Reshaping a minibinder against an anti-sigma factor antagonist

The surface this binder covers, on an anti-sigma factor antagonist from Xanthobacter, is a patch of helices and loops that mixes hydrophobic side chains with polar and charged ones. The binder is a helical protein of 92 residues. All structures and outcomes here are computed, and none has been confirmed by experiment.

Target sequence: MKIEKKSLGPDLVLVVLDGRLDIGGAAQVEPEFKAACAEAQVLLVDLSGTPFMASIGIRLLLAGAKGLHRKGGVMRLFACDPQVEKVLRATGVDQLVSIYGTRDEALAVAGVSPASPTAT

Starting binder: MSIREEIAESLYEGSEIVKELIEEADDDDDDDDDLAEDILLFLTADLITFYENFPDLAEELADNFLEIIRESSRNKNYEKLIELREKVLKLI

Substitutions are always in the binder. Each variant is compared with its parent, the best design so far.

1. Problem: Is E13A+D38S+F42W+A45V expected to keep, gain or lose binding? Solution: It is likely to lose a great deal, and has no reliable pose. In the parent, E13 rests on target I23, D38 pairs with target R59, and F42 and A45 lie against target S55. Losing a salt bridge while crowding S55 could explain the result.

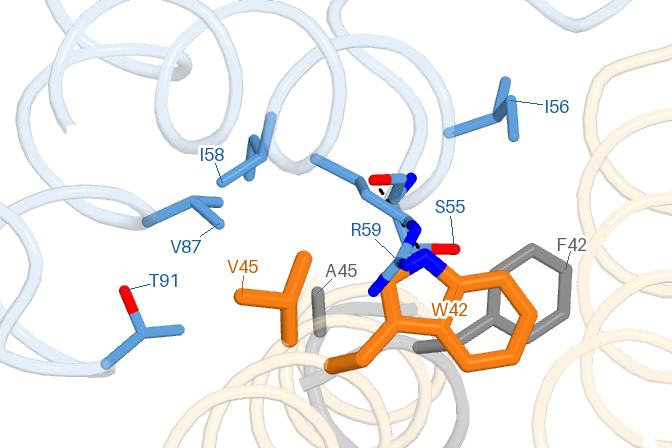
A45V and F42W near target S55, I56 and I58, with old side chains gray, new ones orange and target residues blue. Dashes in these pictures mark polar contacts in a single prediction; a bond that most other predictions lack is treated as absent in the text.

2. Problem: Should I expect E13Y+L41F+D46E to change binding? Solution: Yes, much for the worse in the prediction, with no dependable placement. The parent's L41 sits among target I58, R59, L62 and T91, where a ring may not fit. D46 hydrogen-bonds to target S55, and a longer glutamate may overshoot.

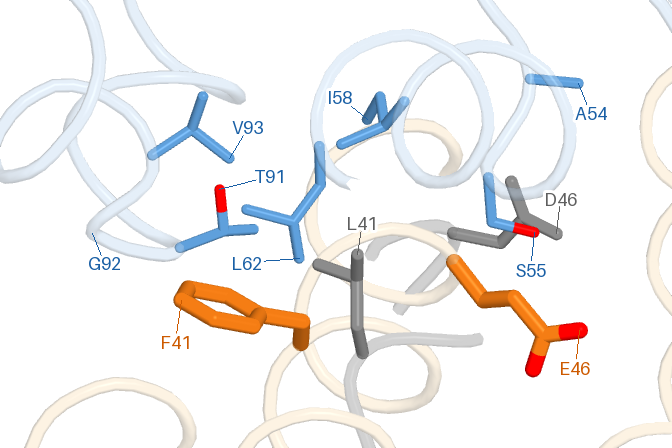
L41F and D46E near target S55, I58, L62 and T91.

3. Problem: Is my colleague right that E6P+E13D+L41I+F42N is predicted to bind more poorly than the parent? Solution: Yes, modelled binding weakens. Proline, which strains helices, gives up E6's salt bridge to target R20 and its packing on F52. I41 loses target R59, N42 loses target I56, and D46 loses hydrogen bonds to target S55. New contacts, including a salt bridge from E52 to target K86, apparently cannot compensate.

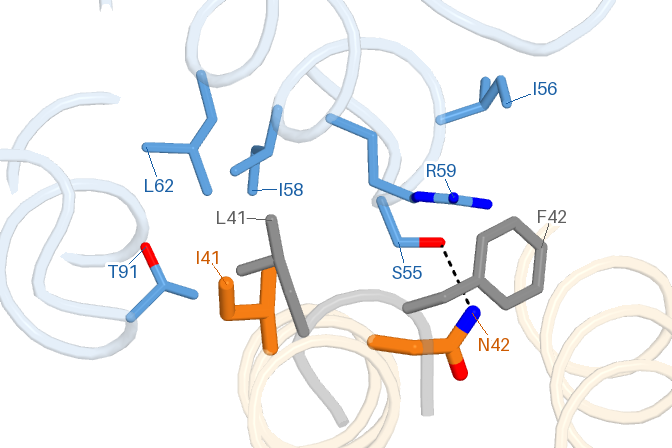
L41I and F42N near target S55, I56, R59 and L62.

4. Problem: What is the predicted effect of E6Y+L21V+E37F+D38T on binding? Solution: A large loss, leaving the pose uncertain. The substitutions remove the acids paired with target R20, K66 and R59, and shorten L21, which also touches R59. Stripping so many charge partners is a plausible cause, though no single one can be blamed.

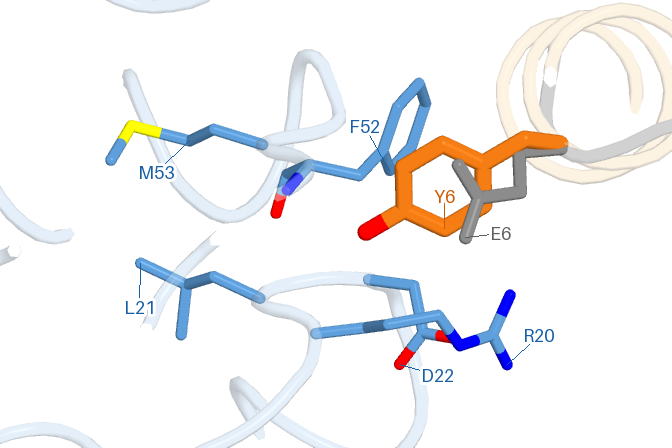
E6Y near target R20, D22 and F52, with the variant laid onto the parent's pose.

5. Problem: Should E37N+A45G+E52L leave computed binding intact? Solution: No, it worsens, and no trustworthy complex emerges. Asparagine cannot keep E37's salt bridge to target K66. Glycine removes the methyl group resting on target S55 and may loosen the second helix. The parent's E52 only grazes target Q83 and K86.

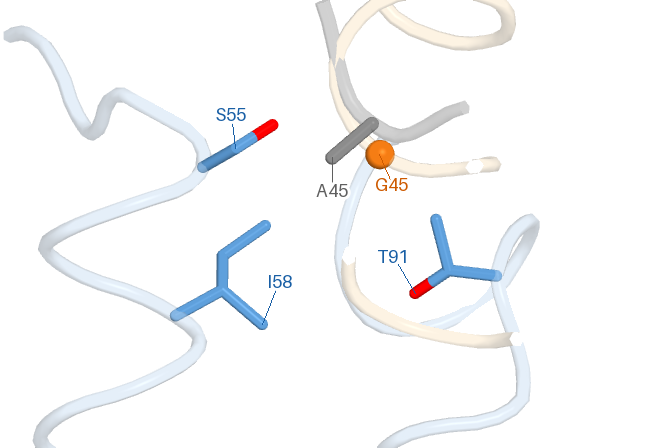
A45G near target S55, I58 and T91.

6. Problem: Is it true that E6Y+S10Q+L41V is expected to bind more poorly? Solution: No, it is predicted to bind more strongly and becomes the parent. Y6 trades the salt bridge with target R20 for a hydrogen bond to D22, packing on both and on F52. Where S10 hardly reached the target, Q10 packs on D22 and I23 and hydrogen-bonds to the I23 backbone. The smaller V41 keeps target L62 and T91 but loses I58 and R59. Binder T44, T49 and E52 also gain contacts. The first helix's added reach probably helps, but the credit is shared.

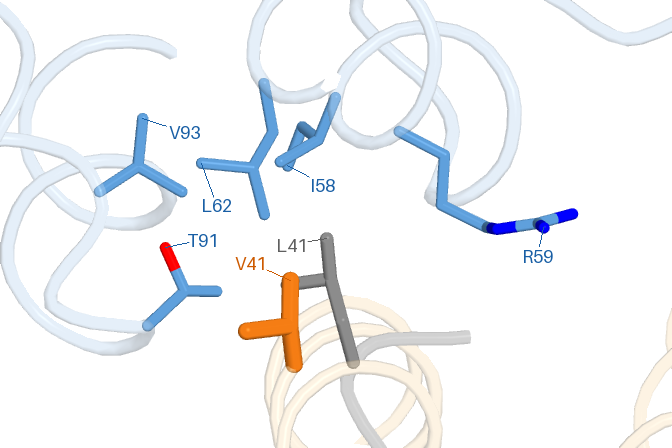
L41V near target I58, R59, L62 and T91.

7. Problem: Is Y6F+Q10Y+I48T+E52D likely to keep, gain or lose binding? Solution: Predicted binding falls sharply, with no settled pose. Phenylalanine lacks the hydroxyl for target D22, and Y10 replaces the amide suited to the target's I23 backbone. Threonine brings polarity to I48's hydrophobic seat on target V87 and A90, while the shorter D52 may miss target K86.

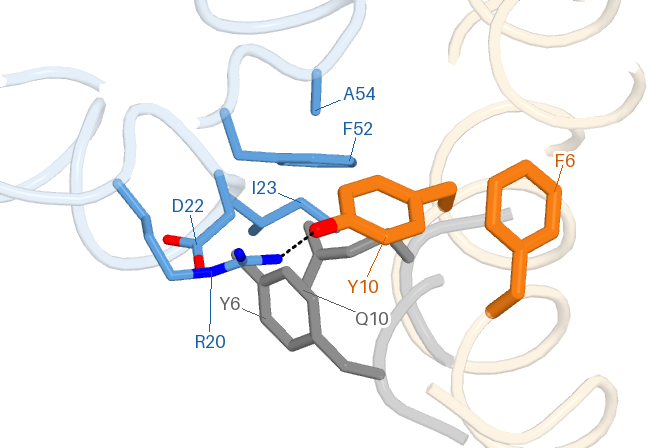
Q10Y and Y6F near target D22, I23 and F52.

8. Problem: Should I expect Y12R+V41L+E52Q+N75K to change binding? Solution: Yes, it is modelled as far weaker, and its position is unresolved. Y12 and N75 have no steady target contact in the parent. Glutamine removes the charge paired with target K86, and leucine adds bulk beside target L62 and T91. The starting design accommodates that leucine, so the contacts give no clear explanation.

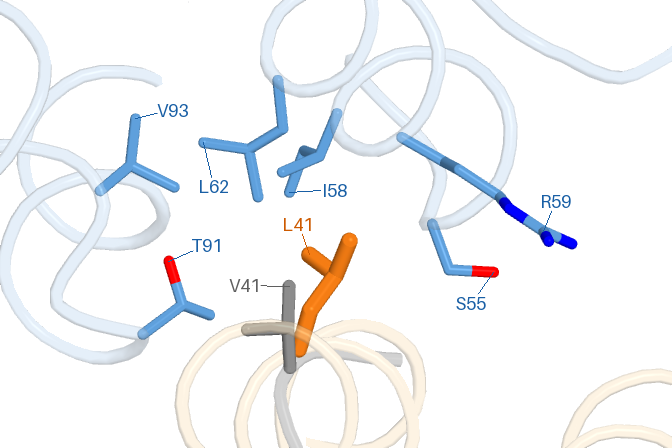
V41L near target I58, L62 and T91.

9. Problem: My colleague expects T44N+T49S to weaken binding; does the prediction agree? Solution: Yes, by a wide margin, and it yields no reliable complex. In the parent, T44 packs on target T91 and T49 on target F52. Both replacements stay polar but lack threonine's methyl group, suggesting that these small nonpolar contacts matter.

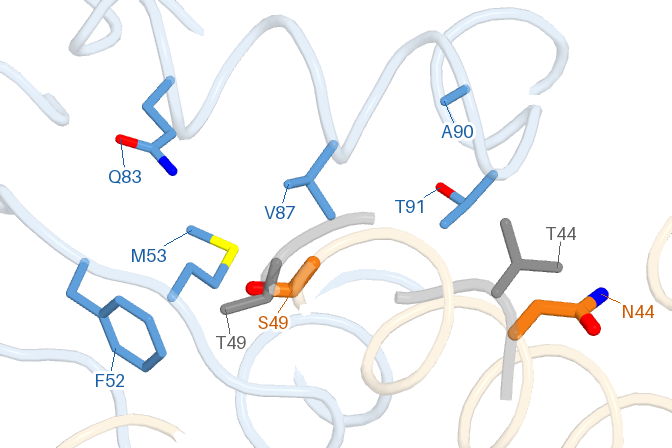
T49S and T44N near target F52, A90 and T91.

10. Problem: How is F42I+D46N expected to affect binding? Solution: It is likely to lose binding. I42 still packs on target S55 and adds R59, and N46 keeps a hydrogen bond to S55, so the contacts do not explain the decline. A neutral amide may be a weaker partner than aspartate for the serine's hydroxyl.

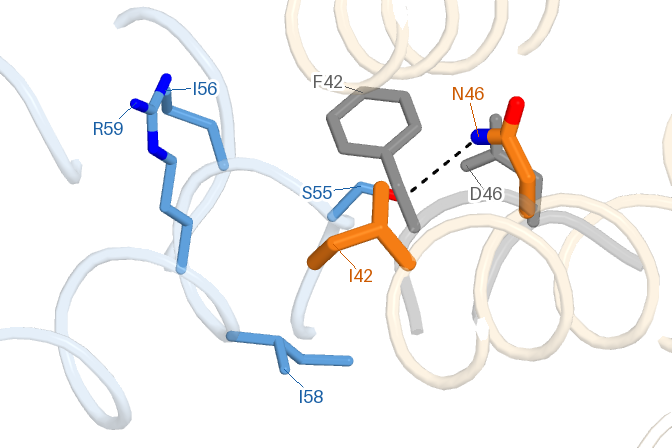
F42I and D46N near target S55 and R59.

11. Problem: Should E37Y+V41H+T49H+E52Y leave binding intact? Solution: No, a large loss is predicted, without a dependable pose. Histidines put polar rings where compact V41 meets target L62 and T91 and where T49 meets target F52. Y52 cannot form the salt bridge to target K86. Crowding is a reasonable guess.

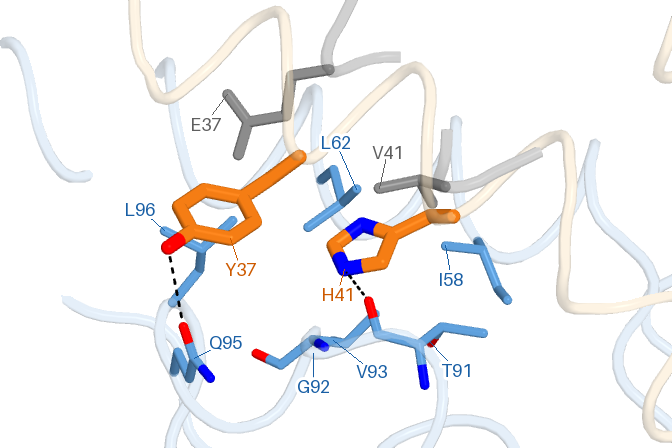
V41H and E37Y near target L62, T91 and V93.

12. Problem: Is Q10N+E13K+I48V+R74K predicted to bind more poorly, as my colleague thinks? Solution: Yes, far more poorly, with its placement in doubt. N10 and V48 are each a carbon smaller and may fall short of the target's I23 backbone and its V87 and A90, respectively. E13K reverses a charge near target I23, while the parent's R74 has no steady contact.

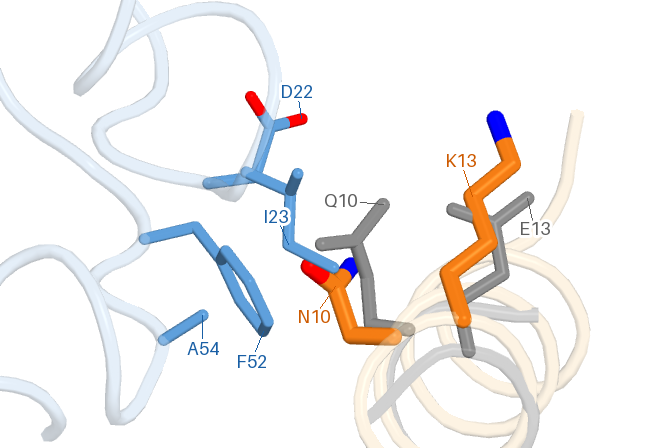
Q10N and E13K near target D22 and I23.

13. Problem: Is Y6W+F42R+E52Q expected to keep, gain or lose binding? Solution: It is likely to lose heavily, and no convincing pose appears. Tryptophan replaces the tyrosine that hydrogen-bonds to target D22 with a bulkier ring. Arginine replaces the ring on target S55 and may be repelled by nearby R59. The share due to E52Q cannot be separated.

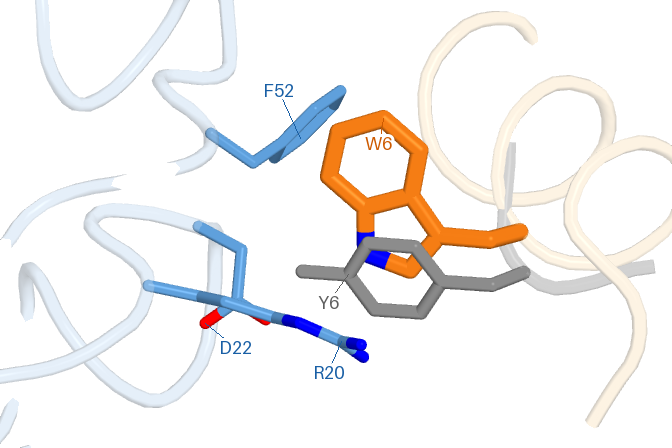
Y6W near target R20, D22 and F52, with the variant laid onto the parent's pose.

14. Problem: Should I expect E13R+F42N to change binding? Solution: Yes, predicted binding is much worse. R13 packs on target I23, which E13 only brushed, and N42 adds a hydrogen bond to target S55. These gains do not explain the outcome. Reversing a charge or losing hydrophobic surface at position 42 may cost more than they return.

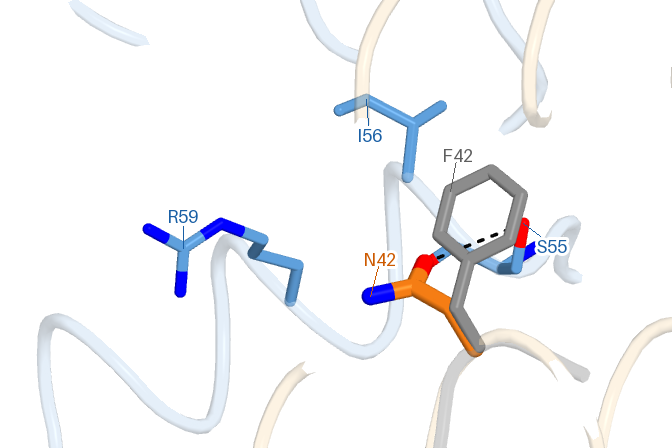
F42N near target S55, I56 and R59.

15. Problem: Is it true that I17V+D56K is expected to bind more poorly? Solution: No, modelled binding strengthens, and this variant becomes the parent. V17 packs on target I56 just as I17 did, and binder position 56, in the third helix, has no steady contact before or after. A subtly better fit is possible, but the contacts leave the gain unexplained.

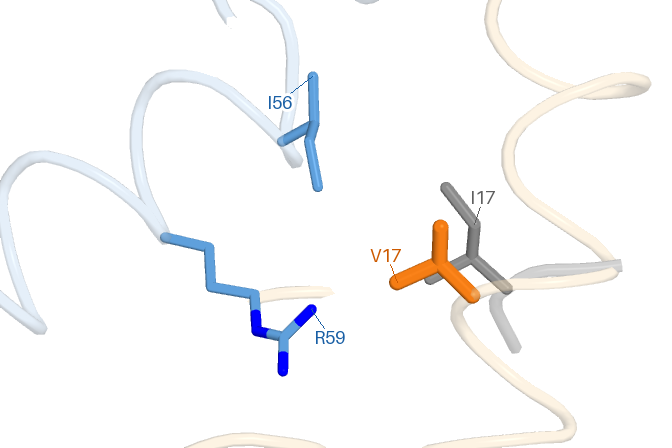
I17V near target I56 and R59.

16. Problem: What does the prediction say about binding for K19E+F42L+E52Q+I82F? Solution: It is likely to gain, and all the substitutions are kept. L42 lets go of target I56 but stays hydrophobic against S55 and R59. Q52 exchanges the salt bridge to target K86 for hydrogen bonds to the side chain and backbone of Q83. Positions 19 and 82 make no steady contact, while E37 regains its salt bridge to target K66. E52Q also appears in variants 8 and 13, so any benefit from it seems to depend on context.

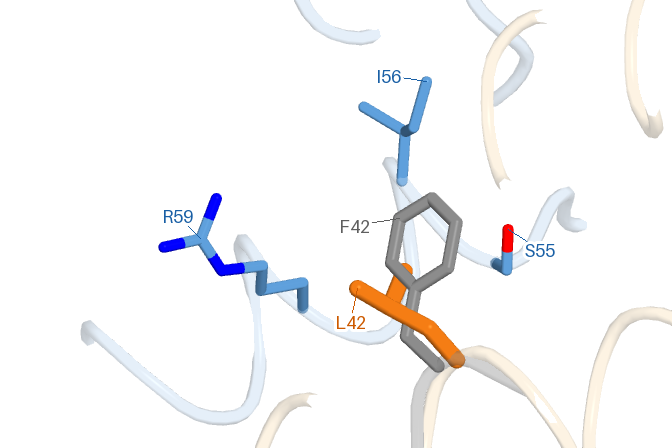
F42L near target S55, I56 and R59.

Variant 16 is the best design overall, carrying E6Y+S10Q+I17V+K19E+L41V+F42L+E52Q+D56K+I82F. It is predicted to bind far better than the start, with a confidently modelled interface.

Final binder: MSIREYIAEQLYEGSEVVEELIEEADDDDDDDDDLAEDILVLLTADLITFYQNFPKLAEELADNFLEIIRESSRNKNYEKLFELREKVLKLI

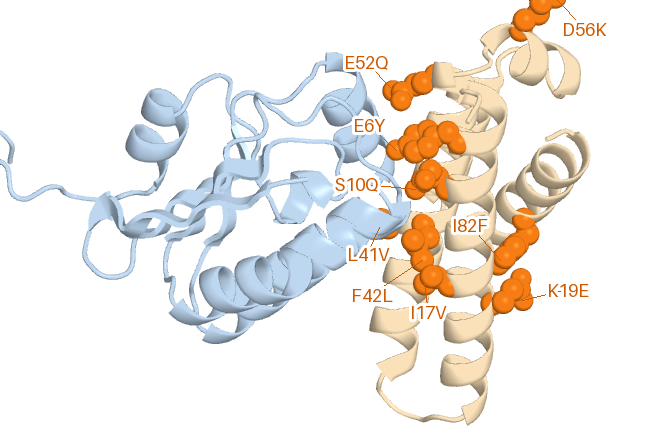
The final complex, with the target pale blue, the binder pale orange and side chains that differ from the start as orange spheres.

The predictions favor a binder that grips with its first two helices, though every preference is inferred from substitutions made in groups. On the first, they favor tyrosine at 6 and glutamine at 10, which pack on target F52 and hydrogen-bond to D22 and the I23 backbone, with valine at 17 against target I56.

On the second, they favor acids at 37 and 38 for target K66 and R59, aspartate at 46 for S55, and glutamine at 52 for Q83. The packing positions suit modest side chains: valine at 41 by target T91 and V93, leucine at 42 and alanine at 45 on S55, isoleucine at 48 on V87 and A90, and threonines at 44 and 49 on T91 and F52.

Changes to avoid, judging by the variants that carry them, include rings at 41, polar residues at 42, positive charge at 13, shorter side chains at 10, 48 or 49, and removal of the acids facing the target's R59 and K66.